How does a small protein grip a surface that mixes greasy side chains with charged ones? This site, on a response regulator transcription factor from Gammaproteobacteria, sets methionine and aromatic rings among glutamates and arginines. A binder has to cover the former without leaving the latter short of water or polar partners.

The target sequence: MSDVLIVEDDLQLREMLCYFLRNVEGYSVDCLSSGEGATEIIMDRAPQLVLLDIQLPHTSGLSVLENLRQQGSTIPVIIMTANDNEITETNALTIGANDYITKPVRTNALRERIRKVLEQKPSIHSRV

The starting design, an 82-residue helical minibinder: QSEEEEEERELERELKEAEENLEDLRDLYRRVKALPSSGGSEEEREEERRMLRYLEEQIRRVKRRIEELKRKIEELRRRRSQ

Predicted starting complex, target first:
Amino acid sequence: MSDVLIVEDDLQLREMLCYFLRNVEGYSVDCLSSGEGATEIIMDRAPQLVLLDIQLPHTSGLSVLENLRQQGSTIPVIIMTANDNEITETNALTIGANDYITKPVRTNALRERIRKVLEQKPSIHSRV
Amino acid sequence: QSEEEEEERELERELKEAEENLEDLRDLYRRVKALPSSGGSEEEREEERRMLRYLEEQIRRVKRRIEELKRKIEELRRRRSQ
Repeated sequence: MSDVLIVEDDLQLREMLCYFLRNVEGYSVDCLSSGEGATEIIMDRAPQLVLLDIQLPHTSGLSVLENLRQQGSTIPVIIMTANDNEITETNALTIGANDYITKPVRTNALRERIRKVLEQKPSIHSRV
Repeated sequence: QSEEEEEERELERELKEAEENLEDLRDLYRRVKALPSSGGSEEEREEERRMLRYLEEQIRRVKRRIEELKRKIEELRRRRSQ
């Protein structure tokens, strides 16, 4: 079980995020390069948090999030979105995201959003 | 004029955001350089070098964007002068 699972198809961005979270912030990190099958993988691996790009080839990140919630998952999700192709922040939160961050991803902002989400997890959810 | 005032505010907001992005990238660059280059494997050292090169490129792109925004703001202000 990883601290963070990242779904991002762009190789350079994915590598930067994985490197940053692992080596600078010290999280255990899983990375997926595609939204295909991502819902099932997320449910199986049960990460503490998912960082999910909306703009994925073949599969919308919003579809992954919708499927997760329809299957009863409460795993926190932070959506990554591009400004010029974005769904509004209201839209992502209505679908069930816990937060969002716009690209280009500012690492200080990402760190703070991840910390906020992970600090809000109740002990009940953390398997007493 | 109020439309131009709004355009200037939008450009200034974009400039501030780009400047903040630049500081974030510079901070990350410094933090990566400060990591122990340490007894990591050659693969880990290569990963670090790729990361630093990536950050250098991102910094250059943001600097170009900042210069572009400053030119647009200067041009807009010049057009508004009497």

Each mutant is built on the best design so far, the incumbent, and compared with it. All structures here are computed, so every effect on binding is a prediction rather than a measurement.

What does Met51Thr do in the binder's second helix?

Prediction: It is expected to hurt. Threonine still touches target Met16 and Tyr19, but is shorter and more polar, so it may cover them less well. Although neighbors gain contacts, binder Asp24 loses its hydrogen bonds to target Thr107.

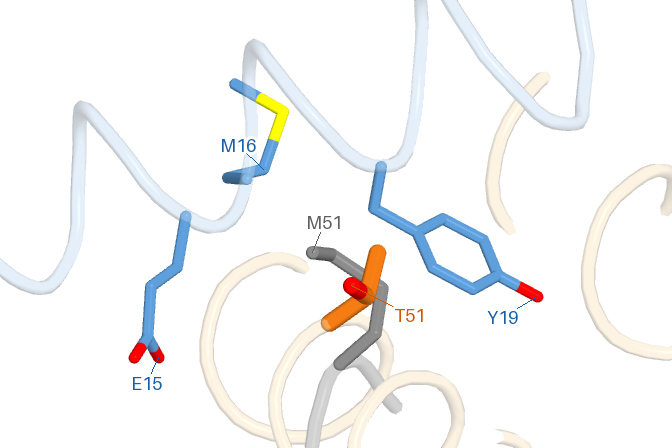
Met51Thr beside target Glu15, Met16 and Tyr19, with the old side chain gray, the new one orange and target residues blue. Only one of the repeated predictions is pictured each time, with dashes for its possible hydrogen bonds; only those that persist from model to model count as bonds in the text.

How does Glu48Val, a turn earlier, fare?

Prediction: Binding is predicted to be much weaker. Valine rests against target Tyr19, which glutamate only grazes, and binder Arg50 gains a salt bridge to target Glu15. These added contacts do not explain the loss.

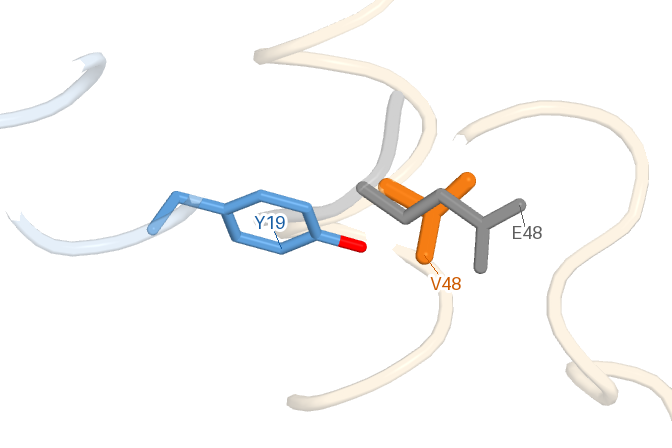
Glu48Val with target Tyr19.

What about Asn21Tyr in the first helix?

Prediction: This mutant is predicted to bind better and becomes the incumbent. Asparagine hardly reaches target Pro104 and Arg106, whereas tyrosine lies against Pro104. Aromatic rings pair well with proline, which plausibly accounts for the gain.

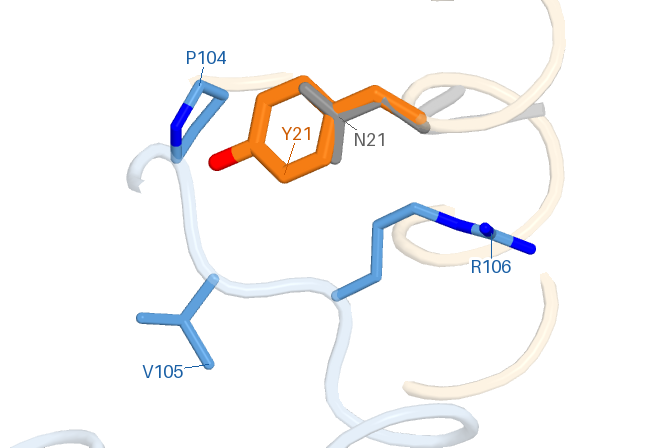
Asn21Tyr with target Pro104, Val105 and Arg106.

With binder Tyr21 in place, what does Glu48Val do?

Prediction: The predicted effect is again negative, though less severe. Valine once more turns a glancing contact with target Tyr19 into a closer one, so the cost probably lies elsewhere.

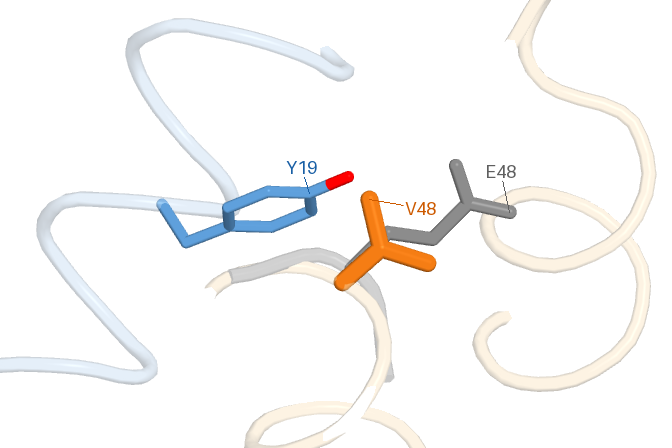
Glu48Val next to target Tyr19.

What follows from Asp24Tyr in the first helix?

Prediction: A large predicted loss. Aspartate touches target Arg106 and hydrogen bonds to both the backbone and side chains of Thr107 and Asn108. Tyrosine keeps only part of that network. Its bulk seems to disturb other positions too: binder Tyr21 trades target Pro104 for other contacts, and binder Arg31 loses its salt bridge to target Glu25.

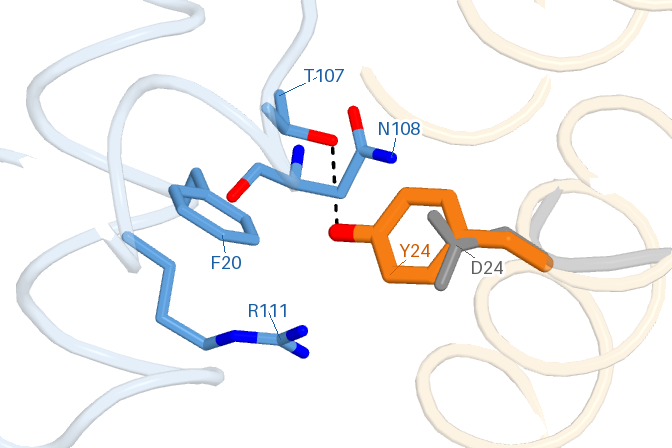
Asp24Tyr with target Phe20, Thr107, Asn108 and Arg111, the old binder overlaid on the new pose.

How does the binder's loop respond to Leu35Gly?

Prediction: The mutant is predicted to bind worse. Leucine leans on target Tyr19 and Asn23, while glycine, lacking a side chain, holds no lasting contact and may also loosen the loop.

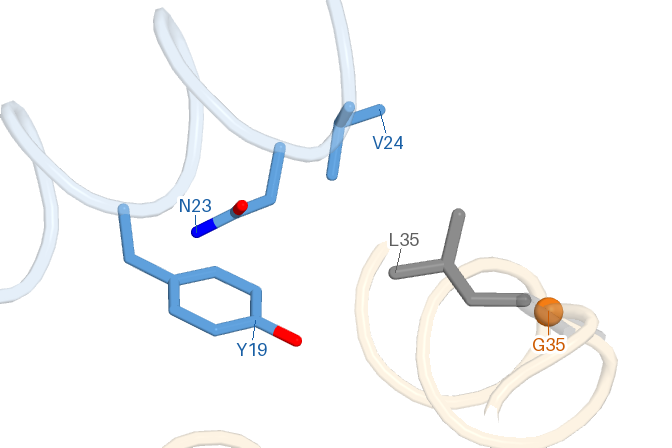
Leu35Gly with target Tyr19, Asn23 and Val24.

Back in the second helix, what does Met51Ser do?

Prediction: It is expected to hurt badly. Serine keeps methionine's contact with target Tyr19 but loses Met16. A small hydroxyl-bearing side chain is probably poor cover for this nonpolar patch, even with binder Glu48 now meeting Tyr19.

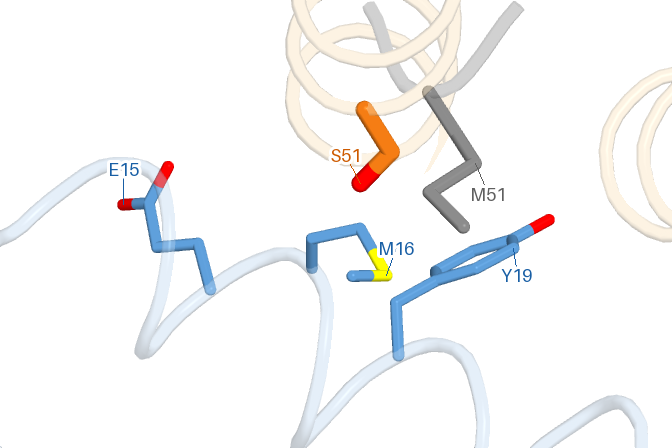
Met51Ser with target Glu15, Met16 and Tyr19.

What happens with Asp24Pro?

Prediction: Predicted binding is far weaker. No reliable bound arrangement emerges, so new contacts cannot be read. Proline lacks the carboxylate that bonds to target Thr107 and Asn108, and it tends to break helices; either could matter.

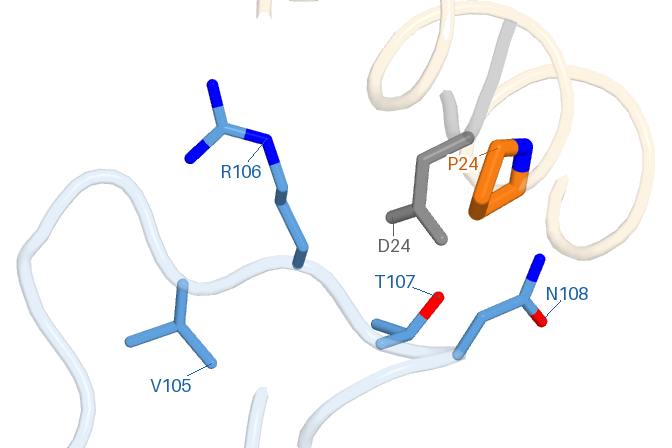
Asp24Pro with target Val105, Arg106, Thr107 and Asn108.

How does Leu28Met in the first helix compare?

Prediction: It brings a predicted loss. Methionine retains leucine's contact with target Phe20 and adds Val24, so the contacts offer no explanation. Holding a more flexible side chain still may cost more than the extra reach returns.

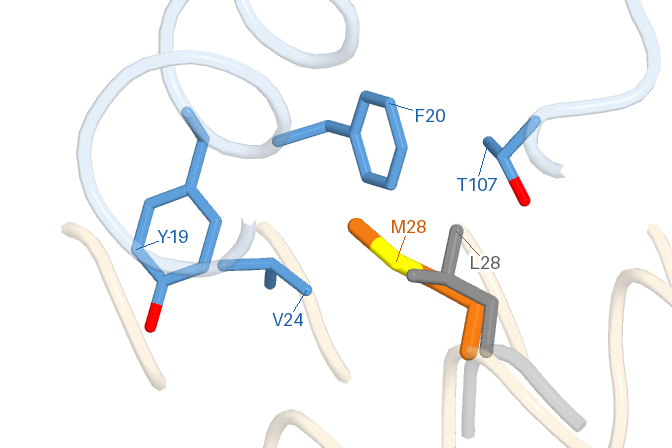
Leu28Met with target Tyr19, Phe20, Val24 and Thr107.

What comes of Arg50Lys in the second helix?

Prediction: Predicted binding is essentially unchanged, and the incumbent keeps arginine. Lysine forms a salt bridge with target Glu15, which arginine only brushes. Competition from water may leave that pairing worth little.

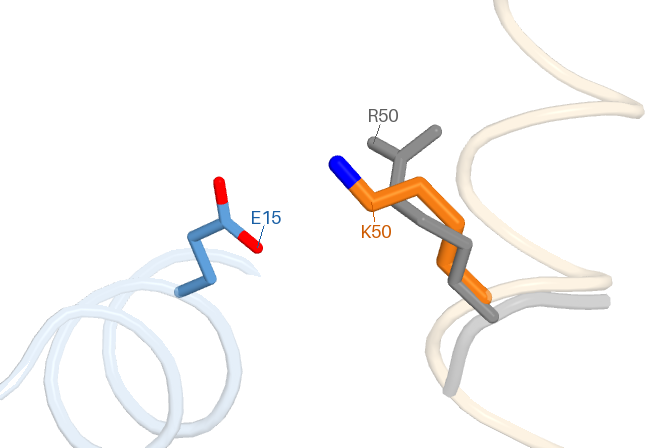
Arg50Lys with target Glu15.

And Leu35Tyr in the loop?

Prediction: The predicted effect is strongly negative. Despite its size, tyrosine finds no stable hold on the target, giving up leucine's contacts with Tyr19 and Asn23. The rigid ring may not fit where leucine does.

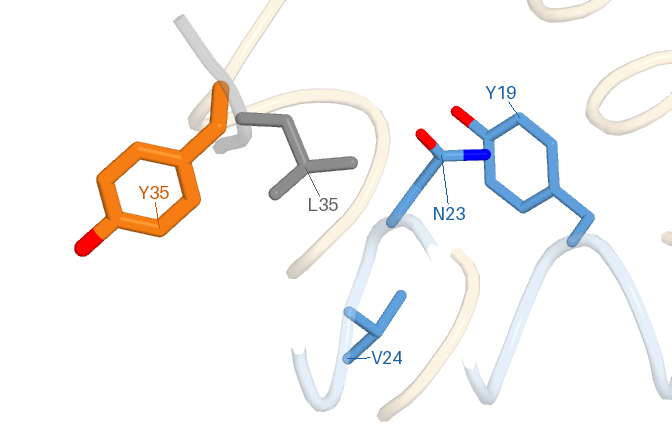
Leu35Tyr with target Tyr19, Asn23 and Val24.

Where does Glu48Ile leave the design?

Prediction: It is predicted to bind much worse. Isoleucine, like glutamate, just skims target Tyr19, so the contacts leave this unexplained. Both isoleucine and valine remove a charge and branch close to the backbone, which might unsettle this stretch of helix.

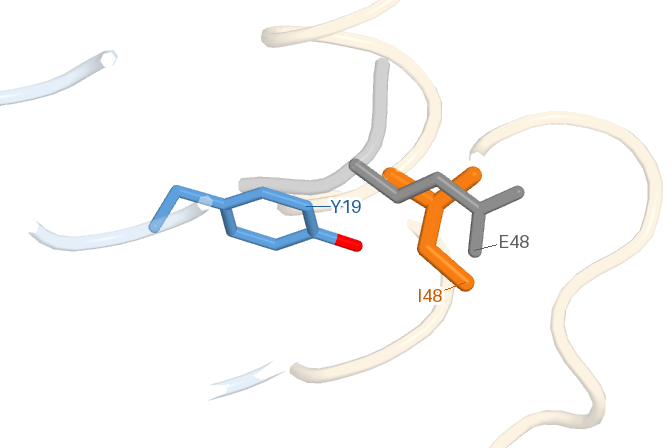
Glu48Ile with target Tyr19.

What is the effect of Met51Leu?

Prediction: A large predicted loss follows. Leucine still meets target Met16 and Tyr19, but the binder shifts. Its Tyr21 leaves target Pro104 for Arg106, and its Asp24 loses the hydrogen bond to the target's Thr107 backbone. Leucine's forked end may fit only by displacing the binder.

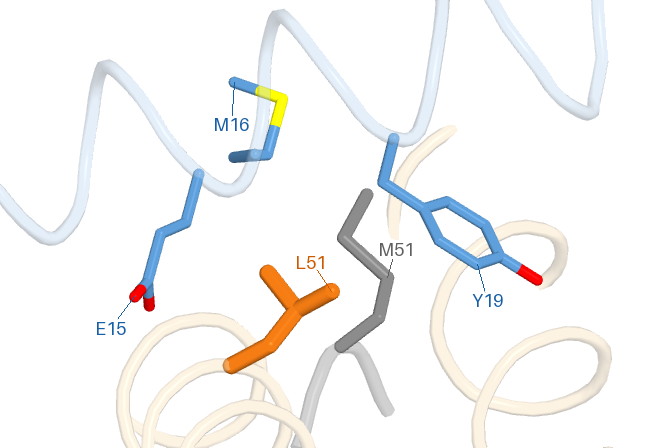
Met51Leu with target Glu15, Met16 and Tyr19.

How does Leu35Thr fare?

Prediction: This replacement is expected to hurt. Threonine loses target Tyr19 and scarcely reaches Asn23. Together with glycine and tyrosine, it suggests that the loop benefits from leucine's particular length and nonpolar shape.

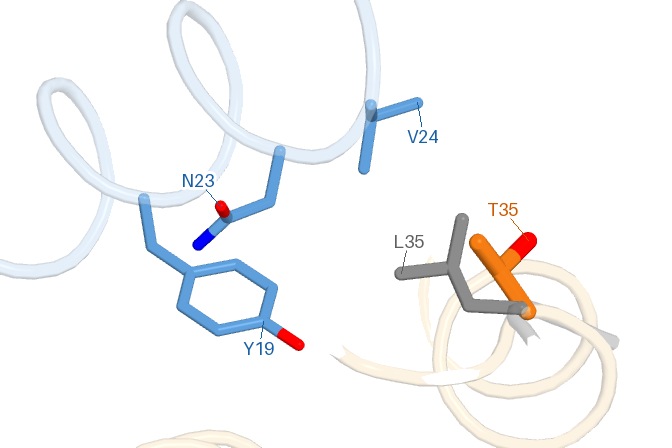
Leu35Thr with target Tyr19, Asn23 and Val24.

What does Arg31Tyr do in the first helix?

Prediction: Predicted binding is much weaker. Tyrosine stays against target Val24 and removes a positive charge near target Arg111, but gives up the salt bridge to Glu25. Binder Leu35 also loses target Tyr19. Arginine's charge pairing seems to outweigh the nearby repulsion.

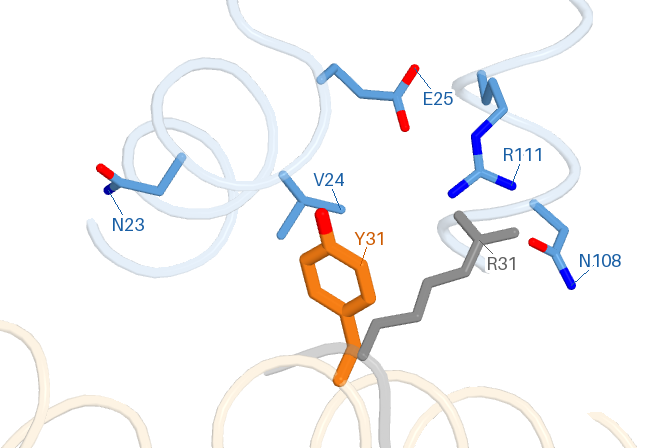
Arg31Tyr with target Asn23, Val24, Glu25, Asn108 and Arg111.

What happens with Met51Val?

Prediction: It is expected to help, and the mutant becomes the incumbent. Valine keeps target Met16 and Tyr19 and adds Glu15, while binder Glu48 and Arg50 settle against Tyr19 and Glu15, respectively. A compact, nonpolar side chain may let the helix sit closer. That would fit the predicted losses with polar serine and threonine and with bulkier leucine.

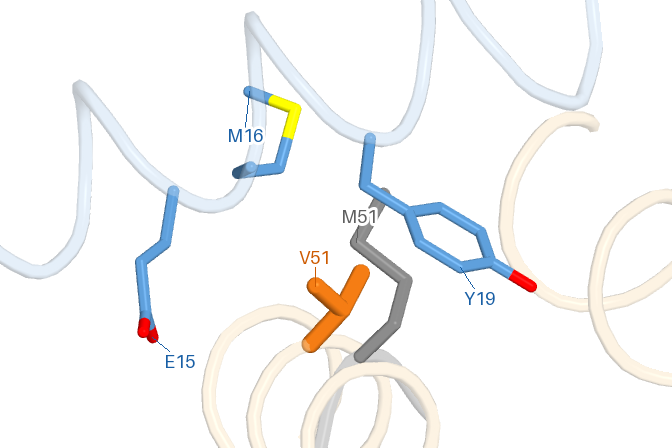
Met51Val with target Glu15, Met16 and Tyr19.

The best design overall carries Asn21Tyr and Met51Val. It is predicted to bind far better than the start, with a confidently modeled interface.

Its sequence: QSEEEEEERELERELKEAEEYLEDLRDLYRRVKALPSSGGSEEEREEERRVLRYLEEQIRRVKRRIEELKRKIEELRRRRSQ

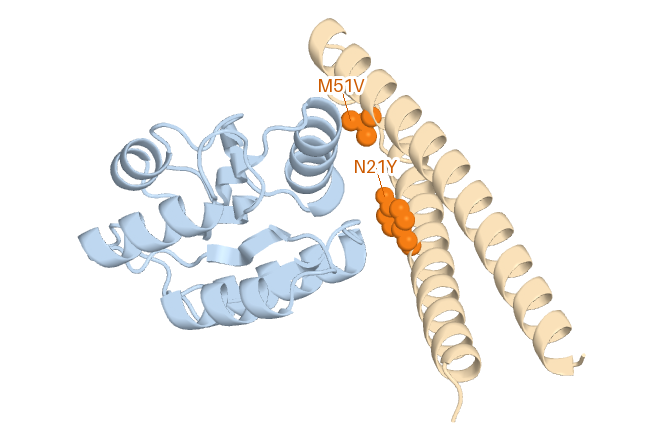
The final complex, with the target pale blue, the binder pale orange and the Asn21Tyr and Met51Val side chains as orange spheres.

So what does this target want? Around its Met16, Tyr19 and Phe20, the predictions favor nonpolar side chains of specific shape: valine at binder position 51 and leucines at 28 and 35. Binder Val32, Glu47 and Tyr54 also touch this patch, though none is varied here.

Along target Pro104 to Asn108, they favor tyrosine at binder position 21 and a small hydrogen bond acceptor, aspartate, at 24. They also favor keeping binder Arg31 opposite target Glu25. Binder Glu20 pairs with target Arg106 but is untested, and position 50 takes arginine or lysine about equally.

The predictions argue against tyrosine or proline at binder position 24, small polar residues or leucine at 51, and valine or isoleucine in place of Glu48. An added contact alone is a poor guide: both predicted gains extend the packing while leaving the main polar pairings in place.